A site built from strands and loops poses a mixed chemical problem. Its nonpolar side chains are best shielded from water, but the backbone groups and carboxylates among them need polar partners once that water is displaced. The target here, the primosomal protein N C-terminal domain-containing protein from unclassified Nitrosomonadales, presented such a surface to a helical minibinder of 69 residues. Every structure and binding outcome below was computed, and none was measured.

Target sequence: MQAHDFEGWAASQLAERQMAGFPPFVYQAMLRAEGKQENEVYRFLNDARTAGIALQHQVEILGVVPAALPRRANHVRAQLLIQSEKRKDLQQFLRAWQPKLDALPAKKLRCSLDVDPLEF

Starting binder: SERVYTRRELRVAAGETRRRMLRALRGPGARRRTERRYRHIARYIRAGDTDSANRMLRKLKRALERAEQ

Computed backbone of the complex, before any changes:
């Protein structure tokens, strides 16, 4: 079952982005996943990506890619970036996407949603 | 229609955009953000995901245009 910190973390990250100062001209959110099993990390991110594509919102959903430090402490780390030039479109997408993410198996994974990421 | 770069062109265009961003931006936070965005584009290029790399580069170039005004 997905940990409650995923949901609480996602809400906190969205609020932080809304309070950001001078805006960039692109708004971003990063779904990160980490776990011991590479196939489970990538399956989760690919399933999340597929669910996002099925949502008909005006965002760009990029490909799944390894994190900057793709292996640390015997864990595989990978990520999925979503971006939009309009804050409202990103926020509407994240609202629709979150229940889809909550439904995905993530038993042995650490997952987070990082709105306006500082690390890529 | 916006230009779509090949993988080889992406390496050059991303590097040029990065350099221009670093010259246009002030402050260590903005420079760190630019470097992080560039490294992320490079990972898509290495992975062969030119579509994602192009989408990210397009956004970075638009940000550069606004920063240079």
């Amino acid at each position: 079952m997905q940990a409650h910190d995923f949901e609480g973390w996602a809400a906190s990250q969205l609020a932080e982005r809304q309070m950001a100062g001078f805006p960039p001209f692109v708004y971003q959110a990063m779904l990160r996943a980490e776990g011991k099993q590479e196939n489970e990390v990538y399956r989760f991110l690919n399933d999340a990506r597929t669910a996002g594509i099925a949502l008909q919102h005006q965002v760009e959903i990029l490909g799944v890619v390894p994190a900057a430090l793709p292996r640390r402490a015997n864990h595989v780390r990978a990520q999925l970036l979503i971006q939009s030039e309009k804050r409202k479109d990103l926020q509407q997408f994240l609202r629709a996407w979150q229940p889809k993410l909550d439904a995905l198996p993530a038993k042995k994974l650490r997952c987070s949603l990082d709105v306006d990421p500082l690390e890529f | 229609s916006e230009r779509v770069y090949t993988r080889r062109e992406l390496r050059v265009a991303a590097g040029e955009t990065r350099r221009r961003m670093l010259r246009a931006l002030r402050g260590p936070g903005a420079r760190r953000r630019t470097e992080r965005r560039y490294r992320h584009i490079a990972r898509y290029i290495r992975a062969g995901d030119t579509d994602s790399a192009n989408r990210m580069l397009r956004k970075l170039k638009r940000a550069l245009e606004r920063a240079e005004q």

The starting binder made its contacts through two helices. Helix 2 reached the target's Gln79, its loop around Gly63 and its C-terminal residue, Phe120. Helix 3 lay against the target's Leu62 and Leu81 and formed salt bridges with Glu60 and Glu85. Each mutant was made from the running best and compared with it.

## Mutant 1: R58M

The predicted verdict on R58M was neutral. Neither the arginine nor the methionine at this position in the binder's helix 3 kept a steady contact with the target, so removing the charge apparently cost nothing. The starting design remained the running best.

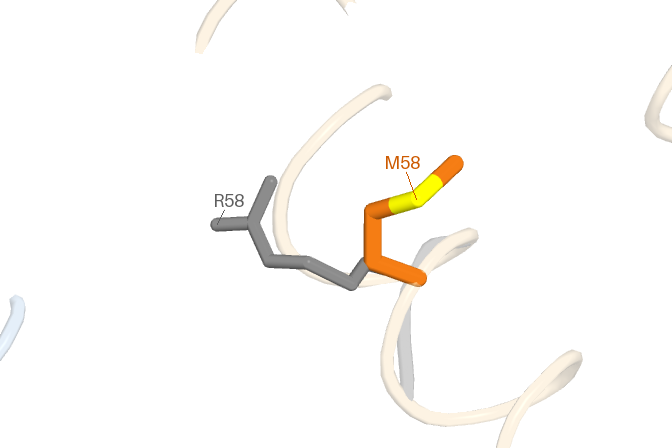
R58M, with the old binder laid onto the new pose, shows the old side chain in gray and the new in orange, with no target residue (blue in other close-ups) near enough to draw. These views use one predicted model apiece and draw its polar contacts as dashes; the text follows the consensus of the predictions, so the two can differ.

## Mutant 2: Y44R

With Y44R, the binder appeared in the model to bind far less tightly. Tyr44, on helix 2, had rested against the target's Leu62, Gly63 and Val65 and hydrogen-bonded to the Gly63 backbone. The mutant could not be placed reliably and was dropped. Arginine can donate hydrogen bonds, but probably could not replace a flat ring on this nonpolar patch.

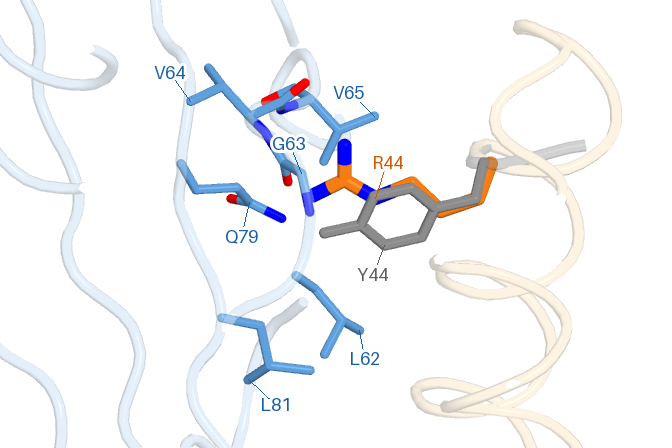
Y44R, laid onto the earlier pose, is shown with target Leu62, Gly63, Val65 and Leu81.

## Mutant 3: S52T

Predicted engagement of the target by the S52T mutant waned sharply. Ser52, on helix 3, had touched the target's Leu62 and also hydrogen-bonded to the Gly63 backbone. Threonine retained the hydroxyl, yet no dependable complex emerged, suggesting little room for its extra methyl group. Serine stayed.

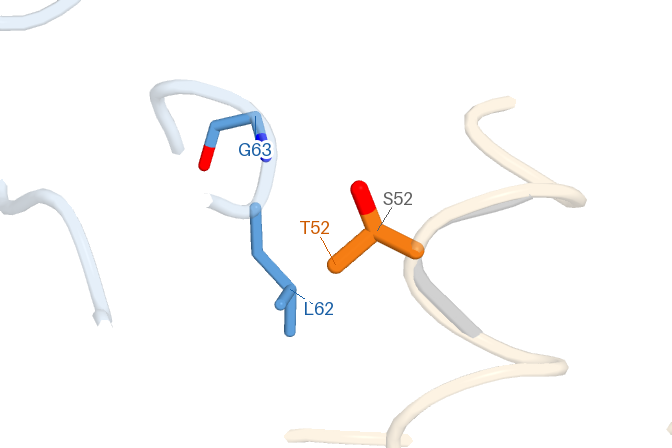
S52T, laid onto the earlier pose, is shown beside target Leu62 and Gly63.

## Mutant 4: A47F

A47F was predicted to make a better binder than the running best. Ala47, on helix 2, had made no lasting contact, whereas phenylalanine reached the target's Val65 and Pro66. Covering these nonpolar loop residues plausibly outweighed two losses: binder Arg36 no longer lay against target Leu118, and binder Arg43 gave up its hydrogen bond to the Phe120 backbone. This mutant became the running best.

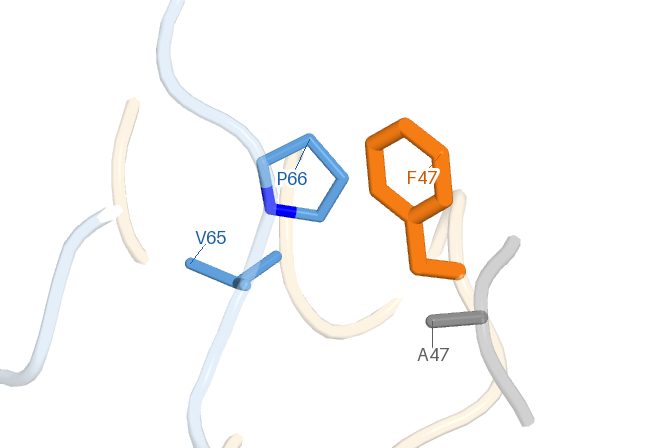
A47F is shown with target Val65 and Pro66.

## Mutant 5: R55D

When R55D was modeled, the complex was strongly destabilized. Arg55, on helix 3, had lain across the target's Glu60 and Leu62, and the mutant found no convincing pose. Aspartate probably failed on two counts, being too short to cover the leucine and carrying the same charge as the glutamate. It was discarded.

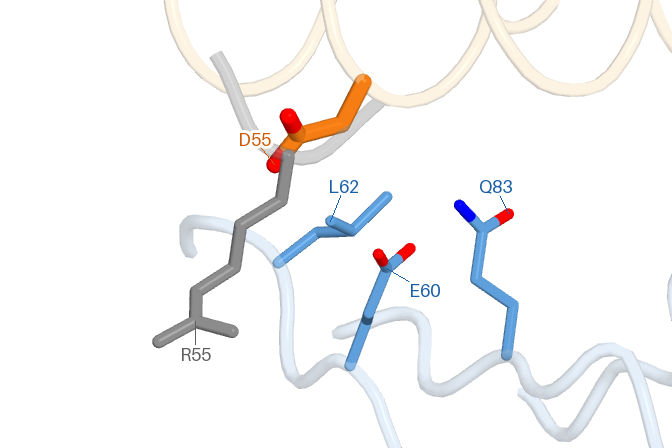
R55D is shown with target Glu60, Leu62 and Gln83.

## Mutant 6: S52N

The binder with S52N was predicted to underperform the running best by a wide margin. Asparagine, like threonine, gave no trustworthy pose in which to reproduce the serine's contacts with target Leu62 and Gly63. Both replacements could form hydrogen bonds and both were larger, so size was the likely constraint. Ser52 was retained.

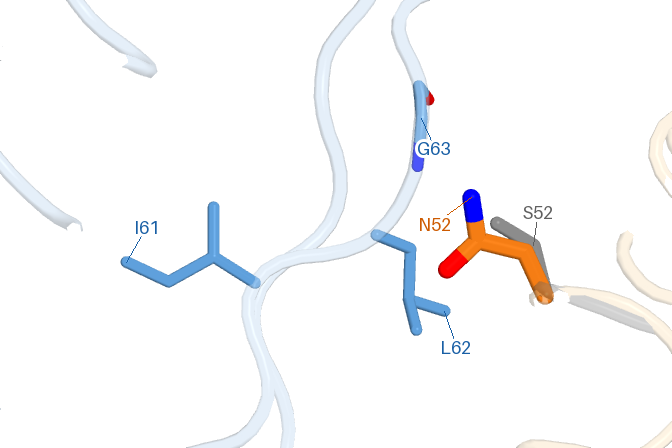
S52N, laid onto the earlier pose, is shown with target Ile61, Leu62 and Gly63.

## Mutant 7: R33F

For R33F, the computed verdict was a draw. Arg33, on helix 2, had touched the target's Pro24. The phenylalanine instead met target Phe22, as did the binder's Leu25. This exchange of nonpolar contacts brought no evident advantage and was not carried forward.

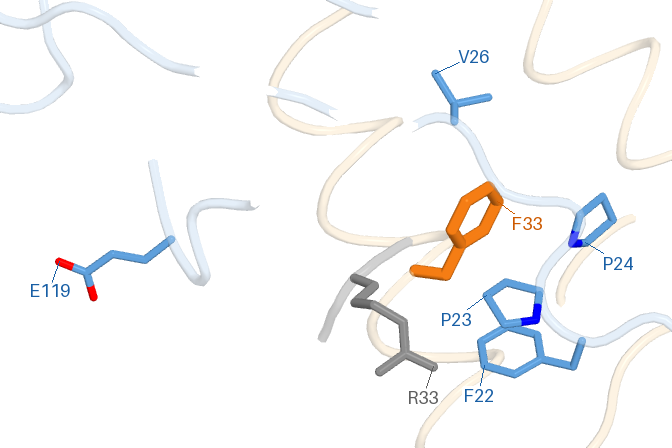
R33F is shown with target Phe22, Pro23, Pro24 and Val26.

## Mutant 8: R66L

With R66L, the modeled binder appeared to hold the target about as tightly. Arg66, near the end of helix 3, had leaned on the target's Phe25, while leucine found no steady partner. Binder Lys59 also lost touch with target Gln83. Neither contact seemed to contribute much, and the running best stood.

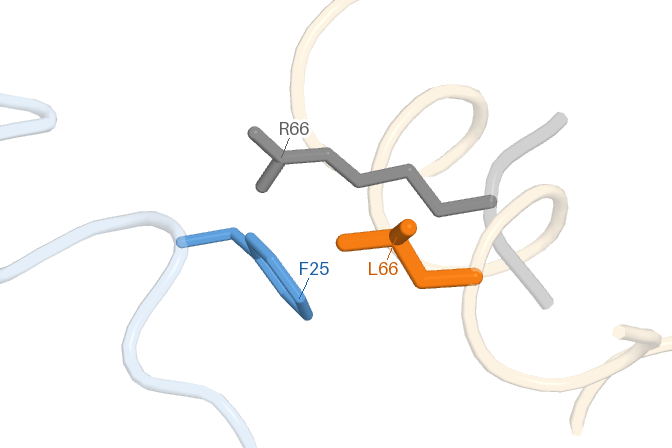
R66L is shown beside target Phe25.

## Mutant 9: K59Y

Predicted engagement by the K59Y mutant intensified greatly. Lys59, on helix 3, had touched the target's Val26 and Gln83 and formed salt bridges with Glu60 and Glu85. Tyrosine gave up those bridges but packed against Val26, Gln28, Gln83, Ser84 and Glu85, and hydrogen-bonded to the backbones of Tyr27 and Ser84. A bulkier, uncharged residue may have filled this spot with less cost in shedding water.

The pose also shifted. Binder Arg33 gained a hydrogen bond to the target's Asp116 backbone, and binder Arg36 a salt bridge with Glu119, while the binder's His40, Phe47 and Ser52 lost packing against Leu81, Val65 and Leu62, respectively. The benefit therefore need not have been wholly local. The A47F/K59Y design became the running best.

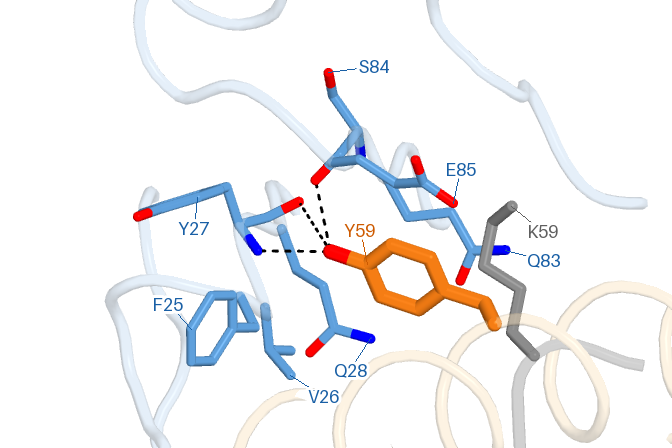
K59Y is shown with target Val26, Tyr27, Gln28, Gln83, Ser84 and Glu85.

## Mutant 10: A30R

A30R was likely, by prediction, a poorer binder than the running best. Ala30, on helix 2, had sat against the target's Ala20, and arginine kept no contact there. Binder Arg33 lost its bond to target Asp116, and the salt bridge to target Glu60 passed from binder Arg55 to Arg58. A long, charged side chain presumably disturbed a close approach, and alanine was kept.

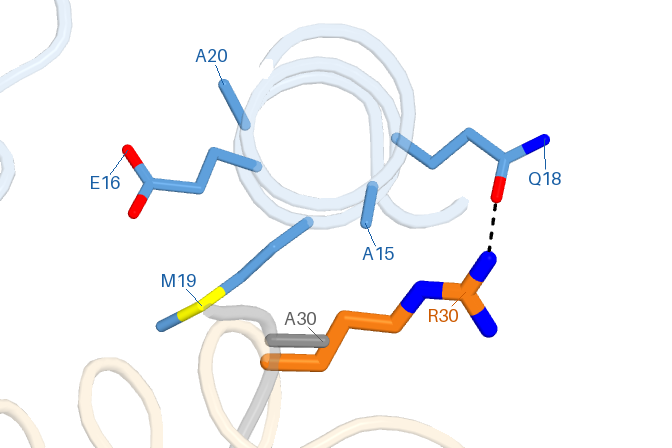
A30R is shown with target Glu16, Met19 and Ala20.

## Mutant 11: R37N

Modeling R37N destabilized the complex. Arg37, on helix 2, had hydrogen-bonded to the target's Gln28 while touching Val26 and Phe120. Asparagine preserved only the hydrogen bond. The pose moved, and despite some new contacts, binder Arg33 and Arg36 lost their bonds to the target backbone from Asp116 to Leu118. Arginine's length seemed to matter as well as its polar tip, and the substitution was rejected.

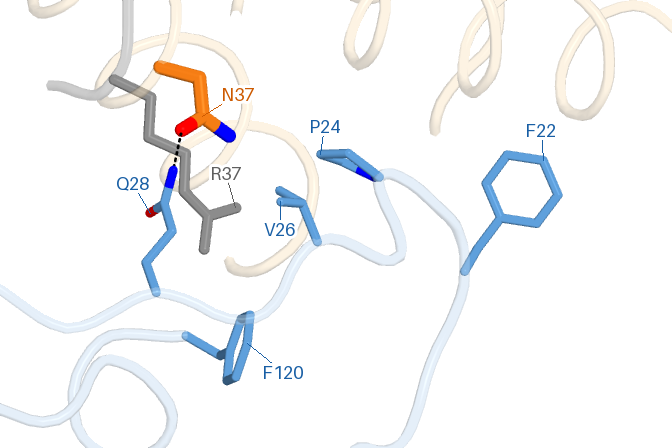
R37N is shown with target Val26, Gln28 and Phe120.

## Mutant 12: A63T

The binder with A63T was expected to fall short of the running best. Ala63, on helix 3, had packed against the target's Phe25, which threonine only grazed. Binder Arg33 also lost its contacts with target Asp116 and Leu118. A branched, polar residue may have fitted poorly against the ring, so alanine remained.

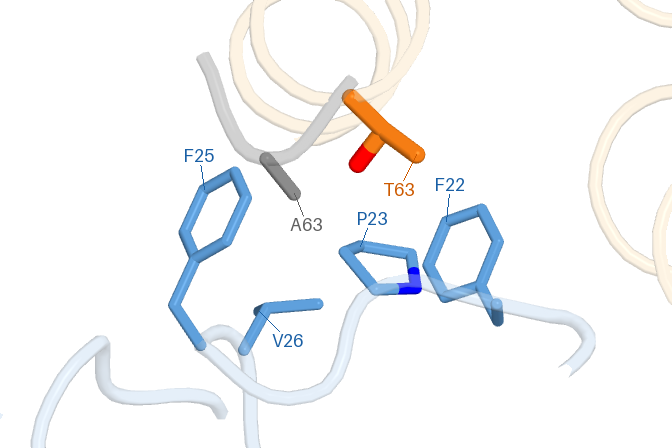
A63T is shown with target Phe22, Pro23, Phe25 and Val26.

## Mutant 13: R26N

The prediction for R26N was a loss. Arg26, in the loop before helix 2, had rested on the target's Met19, and the shorter asparagine apparently could not reach it. Helix 3 gained contacts with target Glu60 and Glu85, but binder Arg33 came away from Asp116 and Leu118, and binder Arg37 from Val26. The running best was unchanged.

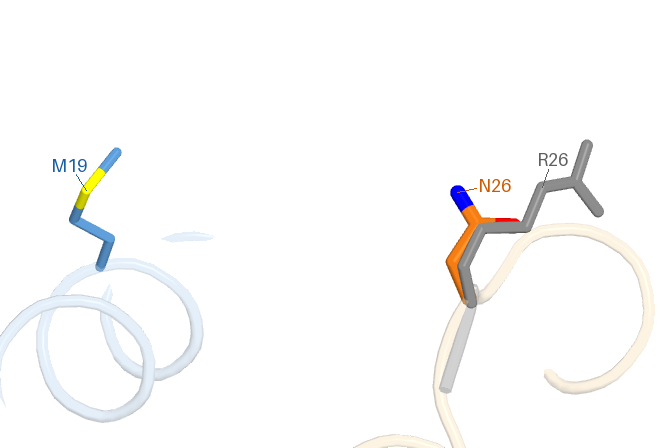
R26N is shown beside target Met19.

## Mutant 14: Y59I

With Y59I, the binder was predicted to bind more tightly. Isoleucine kept the tyrosine's packing against target Val26, Gln83, Ser84 and Glu85, but lost the Gln28 contact and both backbone hydrogen bonds. Elsewhere, the binder's Leu25, Arg55 and Met56 gained contacts with the target's Met19, Glu60 and Phe120, respectively. Since both tyrosine and isoleucine improved on lysine, uncharged packing was probably the useful property, and the tyrosine's hydrogen bonds were dispensable. This mutant became the running best.

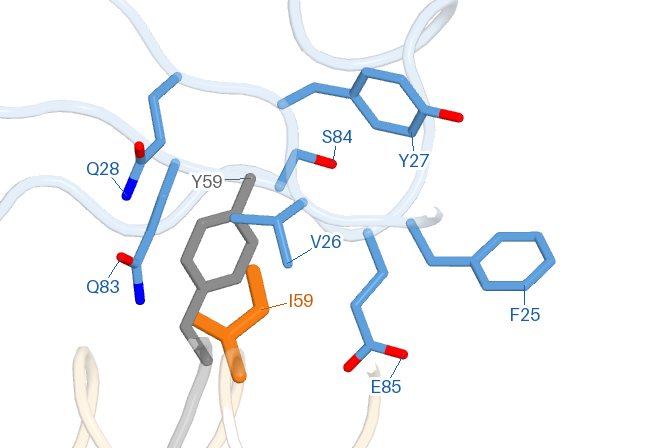
Y59I is shown with target Val26, Gln28, Gln83, Ser84 and Glu85.

## Mutant 15: R43L

Computed engagement by the R43L mutant waned. Arg43, on helix 2, had bridged two parts of the target, hydrogen-bonding to the backbones of Pro66 and Phe120 while lying against Ala67 and Ala68. Leucine kept only the Ala68 contact. Binder Phe47 regained target Val65, but this apparently did not offset the missing hydrogen bonds and other lost contacts. Arginine was retained.

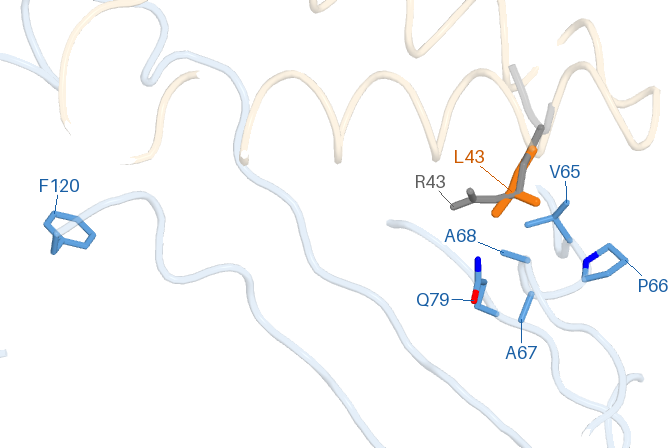
R43L is shown with target Pro66, Ala67, Ala68 and Phe120.

## Mutant 16: R33Y

R33Y was predicted to be a far poorer binder than the running best. Arg33 by then hydrogen-bonded to the target's Pro117 backbone and touched Leu118. Tyrosine lay against target Pro23 instead, the pose shifted, and binder Arg36 lost its hold on Leu118 and Phe120. Phenylalanine had been tolerated here before Arg33 engaged the target's C-terminal segment, so the difference may have reflected context more than the added hydroxyl. The mutant was set aside.

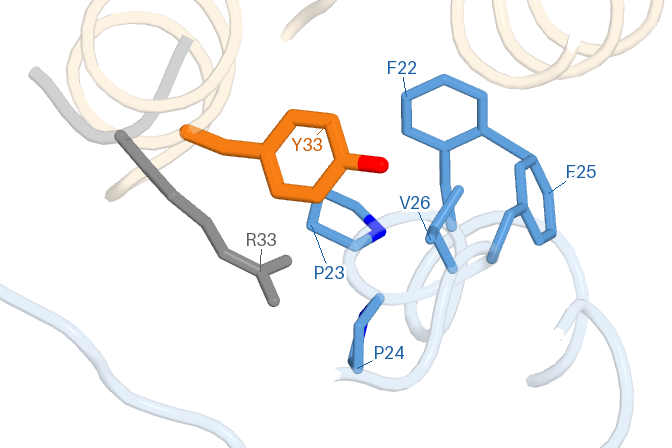
R33Y, with the old binder laid onto the new pose, is shown with target Phe22, Pro23 and Pro24.

## Mutant 17: R37N

When R37N was modeled again, now alongside Ile59, the complex was destabilized. Asparagine once more kept the hydrogen bond to target Gln28 and lost the packing against Phe120. New contacts formed at target Leu81 and Val65, but binder Arg33 lost its bond to Pro117 and binder Arg36 its salt bridge with Glu119. The repeated result suggested that the Gln28 bond alone was insufficient, and Arg37 stayed.

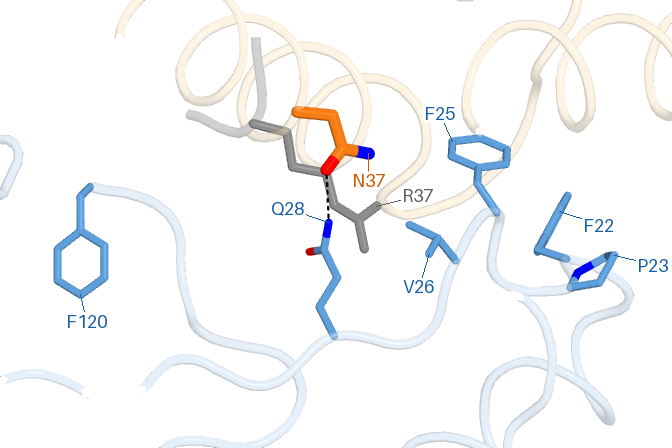
R37N is shown with target Phe22, Val26, Gln28 and Phe120.

## The resulting design

The best design overall was mutant 14, which differed from the start by A47F/K59I. It had a confidently modeled interface and was predicted to bind far better than the starting binder.

Final binder: SERVYTRRELRVAAGETRRRMLRALRGPGARRRTERRYRHIARYIRFGDTDSANRMLRILKRALERAEQ

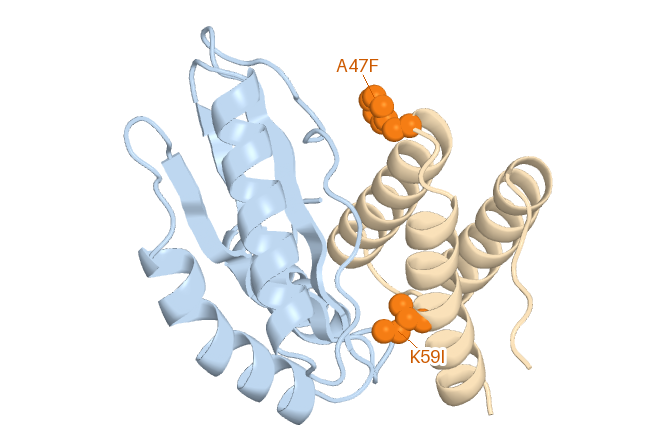
The final complex is shown with the target in pale blue, the binder in pale orange and the side chains that differ from the start as orange spheres.

The predictions favored uncharged packing at two binder positions: phenylalanine at 47, against the target's Pro66, and isoleucine at 59, beside the target's Val26 and Gln83. At the target's Leu62 and Gly63, they favored the ring of binder Tyr44 and the small hydroxyl side chain of Ser52, both bonded to the backbone. Binder Ala30 and Ala63 also fared better than their larger replacements.

Elsewhere, the models preferred long side chains with polar tips. The binder's arginines at 33, 37 and 43, with the untested Arg36, held the target's C-terminal segment, Arg55 spanned its Glu60 and Leu62, and Arg26 outdid a shorter residue near Met19. Binder positions 58 and 66 tolerated nonpolar residues in the early designs. The changes predicted to cost most were enlarging Ser52, exchanging Tyr44 for arginine, placing an acid at 55, and putting tyrosine at 33 once its arginine had engaged the target's backbone.